Shaping a minibinder against an acyl-CoA hydrolase

The target is an acyl-CoA hydrolase from Streptomycetaceae: MEDVPASPKTCPLPVRRHPWRAEQPCRDSRRRVDVADPTVTSPARPLKTPDDSRVVLAHIMSEHDTNLYGTIHGGVMMKLIDDAAAAAAGRHADGPAVTVSVDRMTFLAPVRAGDLLSVEAGLERAGRTSMTVGVRVTAERWNHSGPATEVATAFLTFVAVDAEGSPRPVPALDTSSAGIS

The starting binder has 93 residues: GWREVPYASPDGPTMLLAEGLDAFLDLFNPEGVPVEIVVRDNKATVESRNYRIDIDLDAGTAEIERDGRRERYEIRLYYDEETNRYRLRYRRL

Folding the sequences together gives this model.
């Protein structure tokens, strides 16, 4: 049972009450009649490490992004987190990937205009088509030195997709340490 | 009347739900108390020490619980043909 969100295109977009049962594919779909489908996974998957796909974004927060209380909109924070995570997922997958869930996102402290954010995204897990990306956000006052503080953390799940929007395999993730410190 | 979530997405409801929570977070977390957010399967939850928000796009509802009170909203996902984007709108029940 795949959890990939349904693509909203290919057919005219009616508000469907439910032609739920009478689905006729409008797209170029190959009806696959599986004569025999041993669920054998390919053993020769490419391997990548978390460092192969890690992303760090730096961003100075502007007053344009503030809410009525002078802190940065949560939606702006969520967008930055998703952008960094999507970039890491795309690097791992060598192609497009879509966000299928926010598994956990925690806002730990407010962010204000003038803060310098560091948004670091790294792969935590890779399934056959899916990737879990961890994100860590720290902030420091740009004009007043002091230690950076953690302001958010997140885990998001992505699914790699092909040109038709269907899930496709990704490289396996090797999380063993390299032999060298 | 209906209020619009200020964000739109070409990709579907997951990030639209996450970003759409922004309208509710600004109303109910002005001091930036820590919150935890989960979005999965057309549902979103926000949990903090002070309140809980539950959104269910399949049911078309959102509930906010704070101080023993419960506020309910109707939520609708729609496609905006002028921008080719999915959008959310909501109104209090």

The site on the target combines a strand running from V98 to F107, a helix carrying G74, G75, M78 and D82, and loops around N67 and V111. The binder pairs its first strand with the target's strand through the backbones of V35, I37 and V39. Its first helix lies across the target's strand and helix, and the loop that follows reaches target N67 and Y69.

Every structure and effect described here is a computer prediction, with no experiment to confirm it. Each step is compared with the parent sequence, the best design up to that point.

What does E19Q do in the binder's first helix? It gives a large predicted gain and joins the parent sequence. E19 only grazes target G75, M78 and K79, whereas Q19 hydrogen bonds to the backbone of G75 and packs against G75 and M78. Glutamine can donate a hydrogen bond and is easier to bury than a charged glutamate, which may explain the gain. The pose also shifts, giving binder T14 a bond to the backbone of target T99.

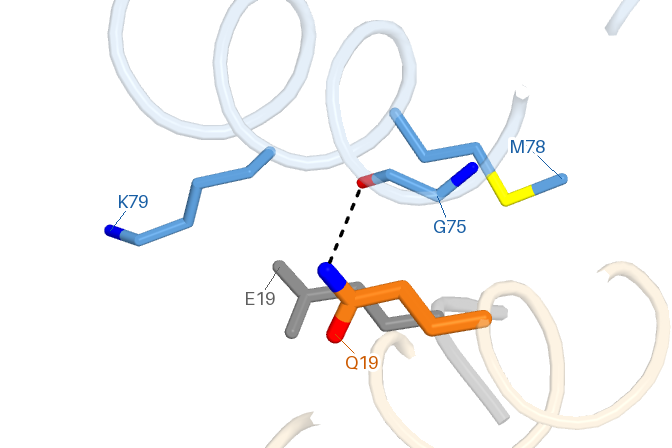
E19Q near target G75, M78 and K79, with the old side chain in gray, the new one in orange and target residues in blue. Dashes in these pictures mark polar contacts in a single prediction; the text counts only contacts that most of the models share.

How does E36D fare on the binder's first strand? Predicted affinity is about the same, so E36 stays. Both acids form a salt bridge with target R104. The shorter aspartate gives up packing on R104 and adds a hydrogen bond to target T106, apparently an even trade.

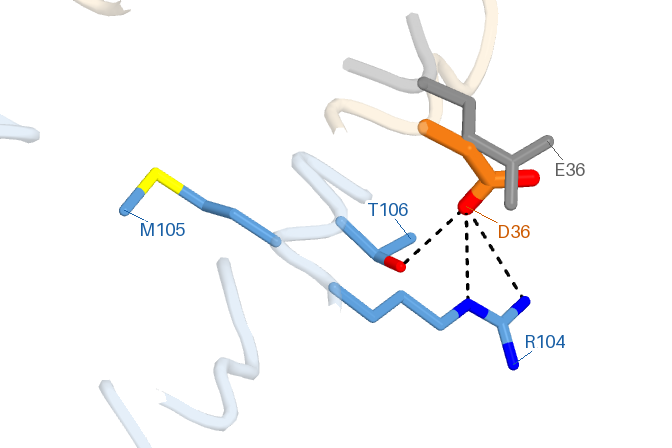
E36D beside target R104, M105 and T106.

What happens with Q19N, V39W and A59S together? They are strongly disfavored by the calculation, which finds no reliable placement for the binder. In the parent, Q19 bonds to target G75, V39 packs on target V102, and A59 has no consistent contact. Asparagine may fall short and tryptophan may be too bulky, but neither idea can be checked without a trustworthy pose.

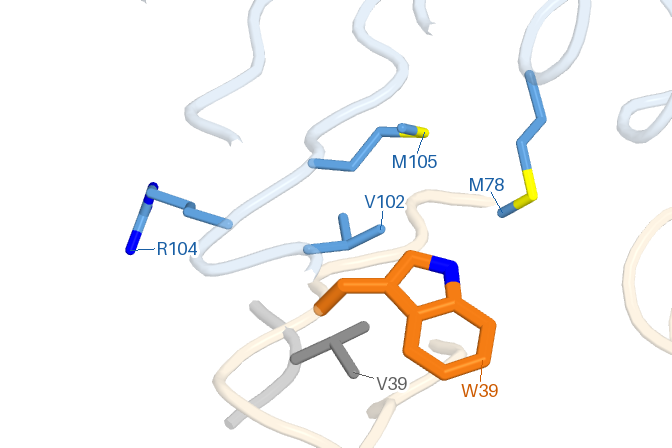
V39W with target M78, V102, R104 and M105.

And V39I on its own? It is predicted to impair binding. Like valine, isoleucine pairs with the backbone of target V102 and packs on that residue. However, the pose shifts, and binder Y7, T14 and Q19 lose contacts with target G75, T99 and M78, respectively. The space may be snug enough that one extra carbon displaces the binder.

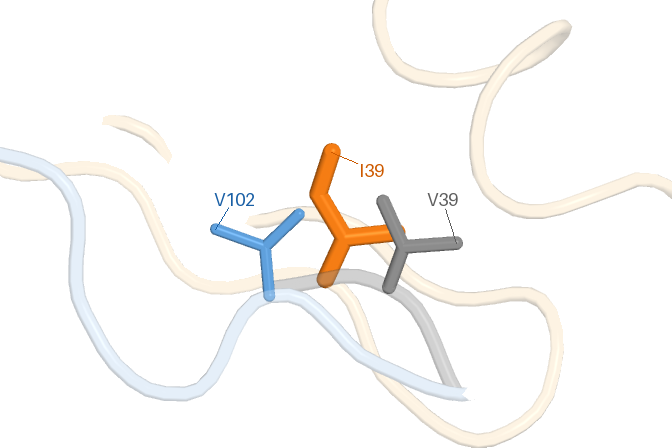
V39I against target V102.

What is the effect of M15A? The predicted loss is large. M15 reaches from the binder's helix to target M78, D82 and T99, while alanine makes no lasting contact. Binder L21 picks up M78 in the shifted pose, but the hydrogen bonds from T14 to target T99 and Q19 to target G75 disappear. The long, flexible methionine seems to seat the whole helix.

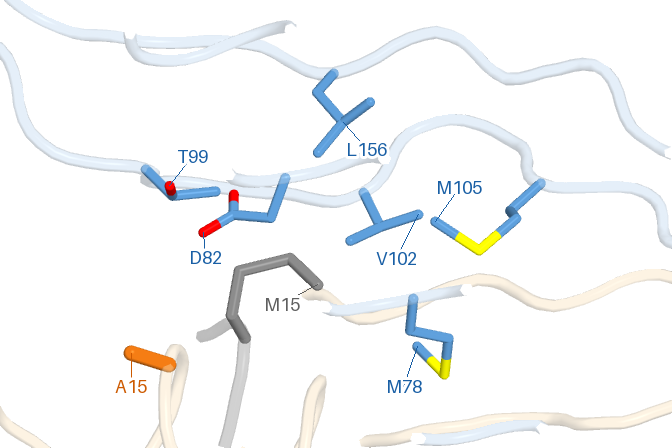
M15A among target M78, D82, T99, V102, M105 and L156.

How about F28Q, in the loop after that helix? It is predicted to improve binding and is carried forward with E19Q. F28 has no consistent target contact. Q28 packs on target I72 and bonds to the backbone of target V111, while its own backbone bonds to target N67 and T71. A polar side chain plausibly suits the exposed backbone here better than an aromatic ring does. The pose shifts too, bringing binder L27 onto target F107.

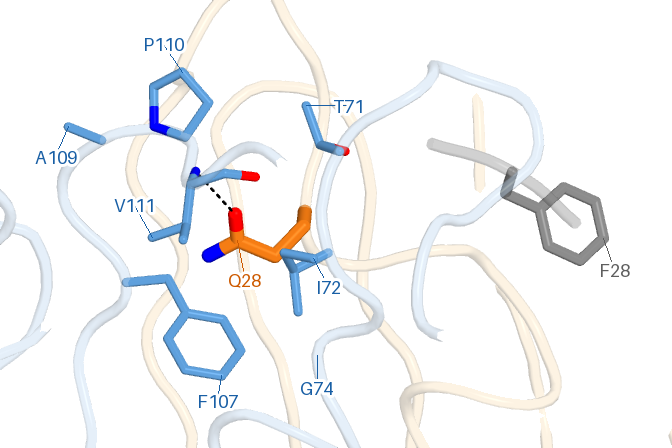
F28Q near target T71, I72, G74, F107 and A109 to V111, with the old binder overlaid on the new pose.

What does I37T do to the paired strands? Predicted affinity is lower. The backbone hydrogen bond with target M105 survives, but threonine loses the packing that isoleucine makes on target M105 and F107. A smaller, polar side chain probably covers this hydrophobic patch poorly.

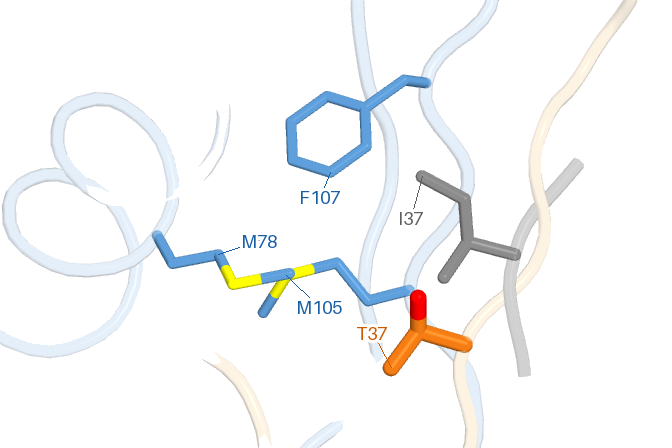
I37T facing target M78, M105 and F107.

What comes of Q19L? It underperforms the parent in silico. Leucine still packs on target G75 and M78, but its side chain cannot hydrogen bond to the G75 backbone. Binder Q28 also loses its bond to target V111. Along with the glutamate comparison, this suggests that position 19 benefits from a hydrogen bond donor as well as from packing.

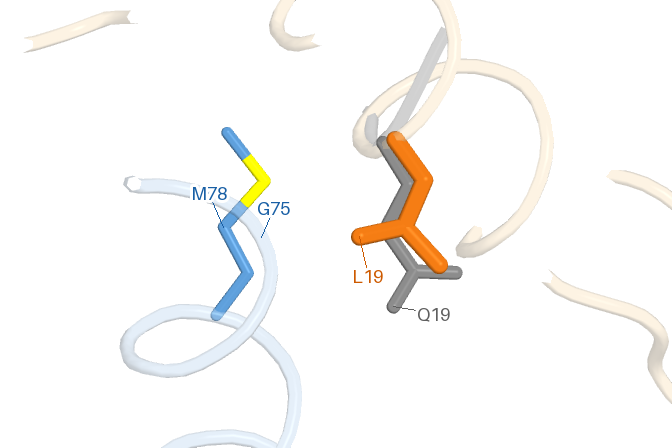
Q19L at target G75 and M78, with the old binder overlaid on the new pose.

Does N29D make a difference? The calculation finds essentially none, and N29 is retained. Asparagine only brushes target Y69, T71 and P110, and aspartate only brushes P110. The position is probably too peripheral for the added charge to matter.

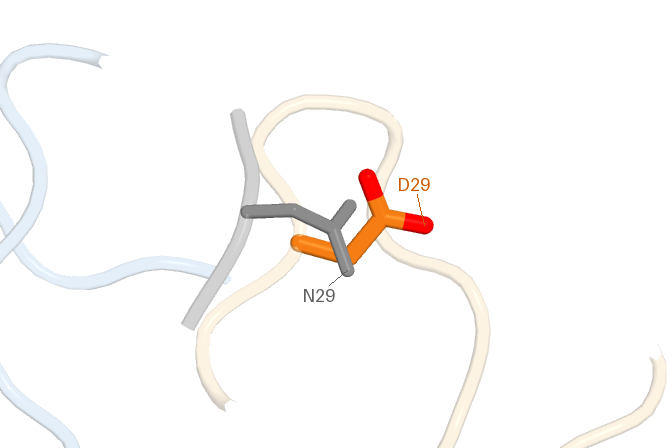
N29D, with the old binder overlaid on the new pose and no target residue close enough to draw.

How do D22E, Q28D and G32A work as a set? Predicted affinity is roughly level, and the parent stands. E22 keeps the bond to the backbone of target G75, loses the one to G74, and packs on H73 and G75. D28 contacts only target T71, and A32 loses glycine's faint touch on target L108 and P110. New packing by binder M15 on target T99 and binder V33 on target L108 may compensate, though the individual effects cannot be separated.

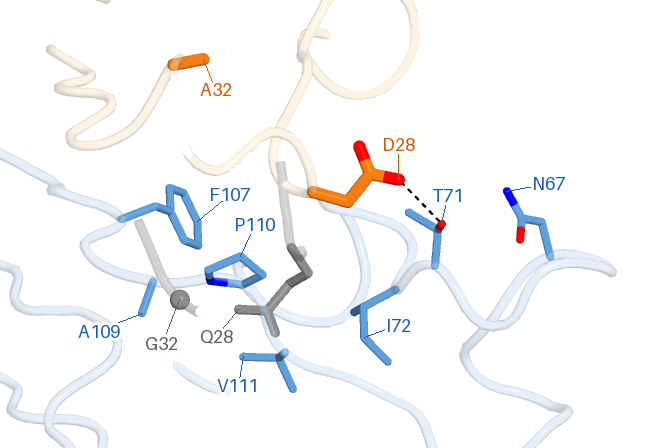
Q28D and G32A near target N67, T71, I72, F107 and A109 to V111.

What follows from D26E? Predicted affinity is much lower. D26 packs on target N67 and Y69, while E26 keeps N67, leaves Y69 and gains a hydrogen bond to target H73. The pose shifts, separating binder T14 from target T99 and binder Q28 from target I72. The longer side chain may make its new bond at the expense of the wider fit.

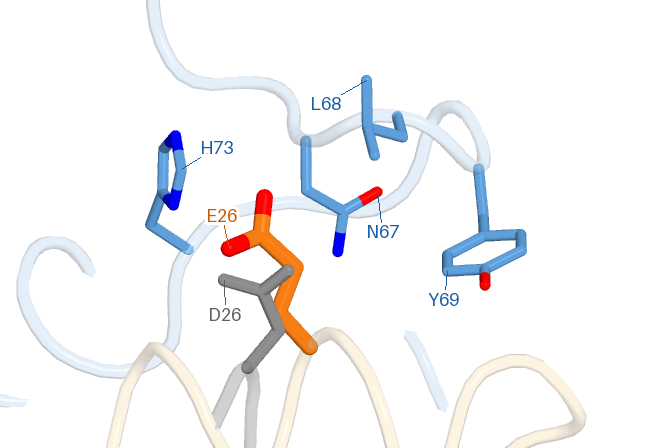
D26E beside target N67, L68, Y69 and H73.

What about L27Q, one residue along? It is disfavored by the calculation. Leucine packs on target F107, but glutamine finds no stable partner, and neighboring binder Q28 loses its hold on target I72 and V111. Hydrophobic contact with the F107 ring may help position this loop.

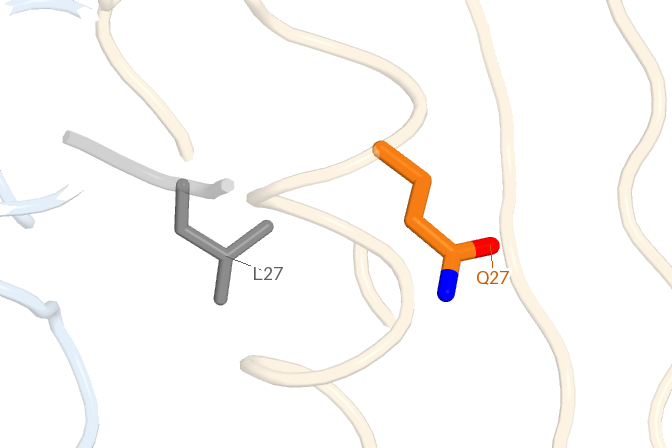
L27Q, with the old binder overlaid on the new pose and no target residue within drawing range.

What do A18L, I37Y and V39I do in combination? They bring a large predicted loss. L18 extends alanine's contact with target M78 to V102 and M105, Y37 adds M78 to its partners M105 and F107, and I39 stays on V102. Yet the pose shifts, binder M15 leaves M78, and binder Q19 loses its bond to target G75. Crowding is a likely cause, although only V39I has been shown to be unfavorable alone.

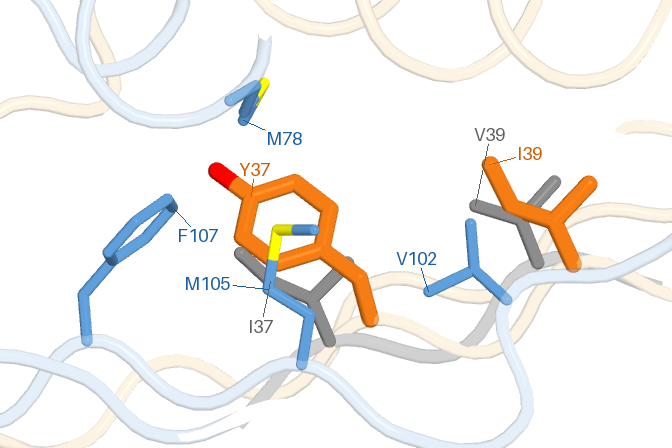
I37Y and V39I against target M78, V102, M105 and F107.

How does the binder respond to M15Y, A18I and R40K? The trio is predicted to impair binding severely. Y15 loses target M78 and hardly reaches D82, while I18 moves from M78 to target T99 and V102. K40 still packs on target S101 but lacks arginine's salt bridge with D103. The loss at position 15 echoes M15A, though any of the three could contribute.

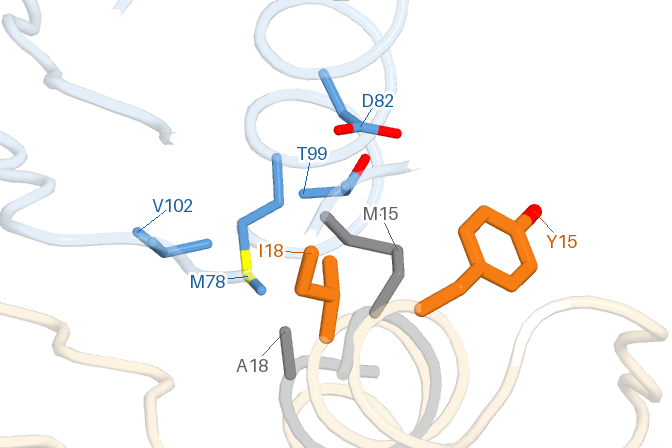
M15Y and A18I near target M78, D82, T99 and V102, with the old binder overlaid on the new pose.

Where do M15N, Q19Y and I37L lead? They underperform in silico by a wide margin. N15 merely grazes target D82, and Y19 has no consistent contact, so both positions let go of target M78. L37 keeps its backbone bond and packing with target M105 but loses F107. The result probably reflects several weakened contacts at once.

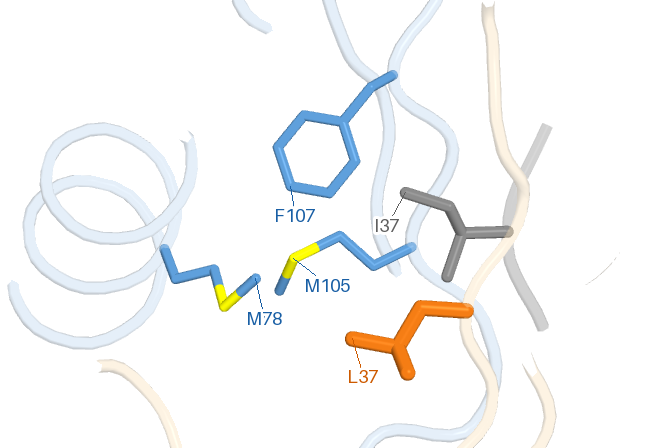
I37L beside target M78, M105 and F107.

What is the result of D11H, V46A and E63V? The set is favored by the calculation, and all three enter the parent sequence. H11 packs on target V98, where aspartate has no regular contact, and a ring is a plausible partner for valine. Positions 46 and 63 make no consistent target contact before or after, but they could act through the binder's fold, so the gain cannot be assigned to H11 alone.

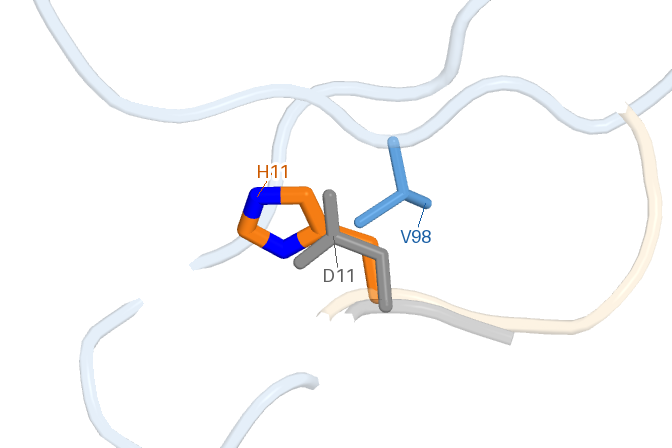
D11H next to target V98.

How does T14E affect the binder's helix? It is predicted to weaken binding. T14 hydrogen bonds to the backbones of target T99 and V100 and packs on both, as well as on S101. Glutamate keeps only the packing on V100, and the pose shifts. Threonine's short reach and donor hydroxyl seem better suited to this strand edge.

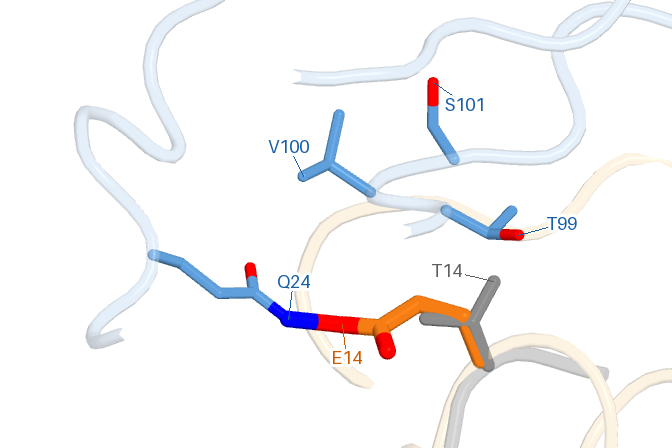
T14E near target Q24, T99, V100 and S101, with the old binder overlaid on the new pose.

What happens with D26N, P34S and I37F? Predicted affinity falls, so none is kept. N26 holds target Y69 but loses N67. S34 packs on target L108, where proline only skims F107, and F37 adds target M78 to its contacts with M105 and F107. The lost N67 contact or the bulk near M78 could be responsible, but the contacts do not settle it.

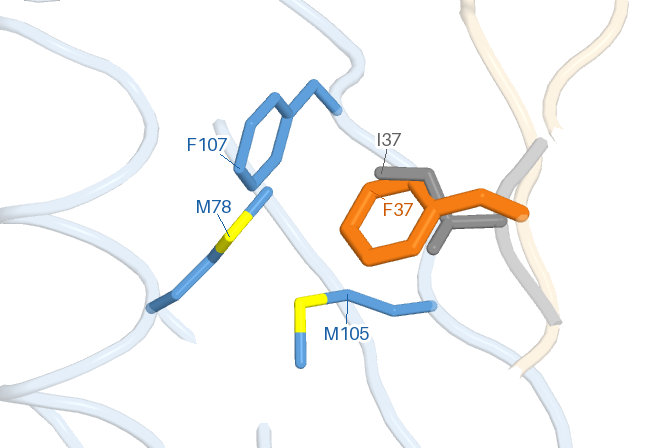
I37F against target M78, M105 and F107.

The best design overall carries D11H, E19Q, F28Q, V46A and E63V. Its modelled interface is confident, and it far outperforms the starting binder in silico.

Its sequence is: GWREVPYASPHGPTMLLAQGLDAFLDLQNPEGVPVEIVVRDNKATAESRNYRIDIDLDAGTAVIERDGRRERYEIRLYYDEETNRYRLRYRRL

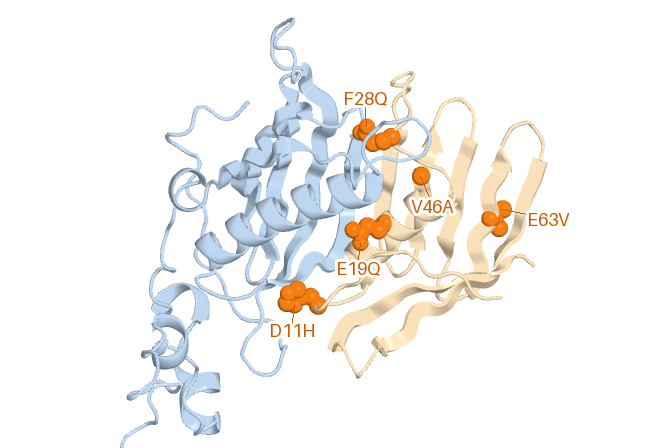
The final complex, with the target in pale blue, the binder in pale orange and side chains that differ from the start as orange spheres.

For this target, the predictions favor a binder that pairs with the exposed strand through the backbones of positions 35, 37 and 39. Isoleucine at 37 covers target M105 and F107, and a compact valine at 39 fits against V102. Either acid at 36 can meet target R104, and arginine at 40 pairs with D103.

On the binder's helix, they favor threonine at 14 for the backbone of target T99 and V100, methionine at 15 for M78 and D82, and glutamine at 19 for the G75 backbone, with D22 bonding alongside. In the following loop, they favor a short aspartate at 26 by target N67 and Y69, a hydrophobic leucine at 27 on F107, and glutamine over phenylalanine at 28. Histidine at 11 and alanine at 18 are supported only by combined replacements.

The changes to avoid, by these predictions, are shrinking M15, making positions 27 or 37 polar, removing the hydrogen bond donors at 14 or 19, and lengthening the side chains at 26 or 39. Larger residues at 18 and 37 appear only in disfavored combinations, even when they touch more of the target, so a new contact is best judged by what it does to the rest of the interface.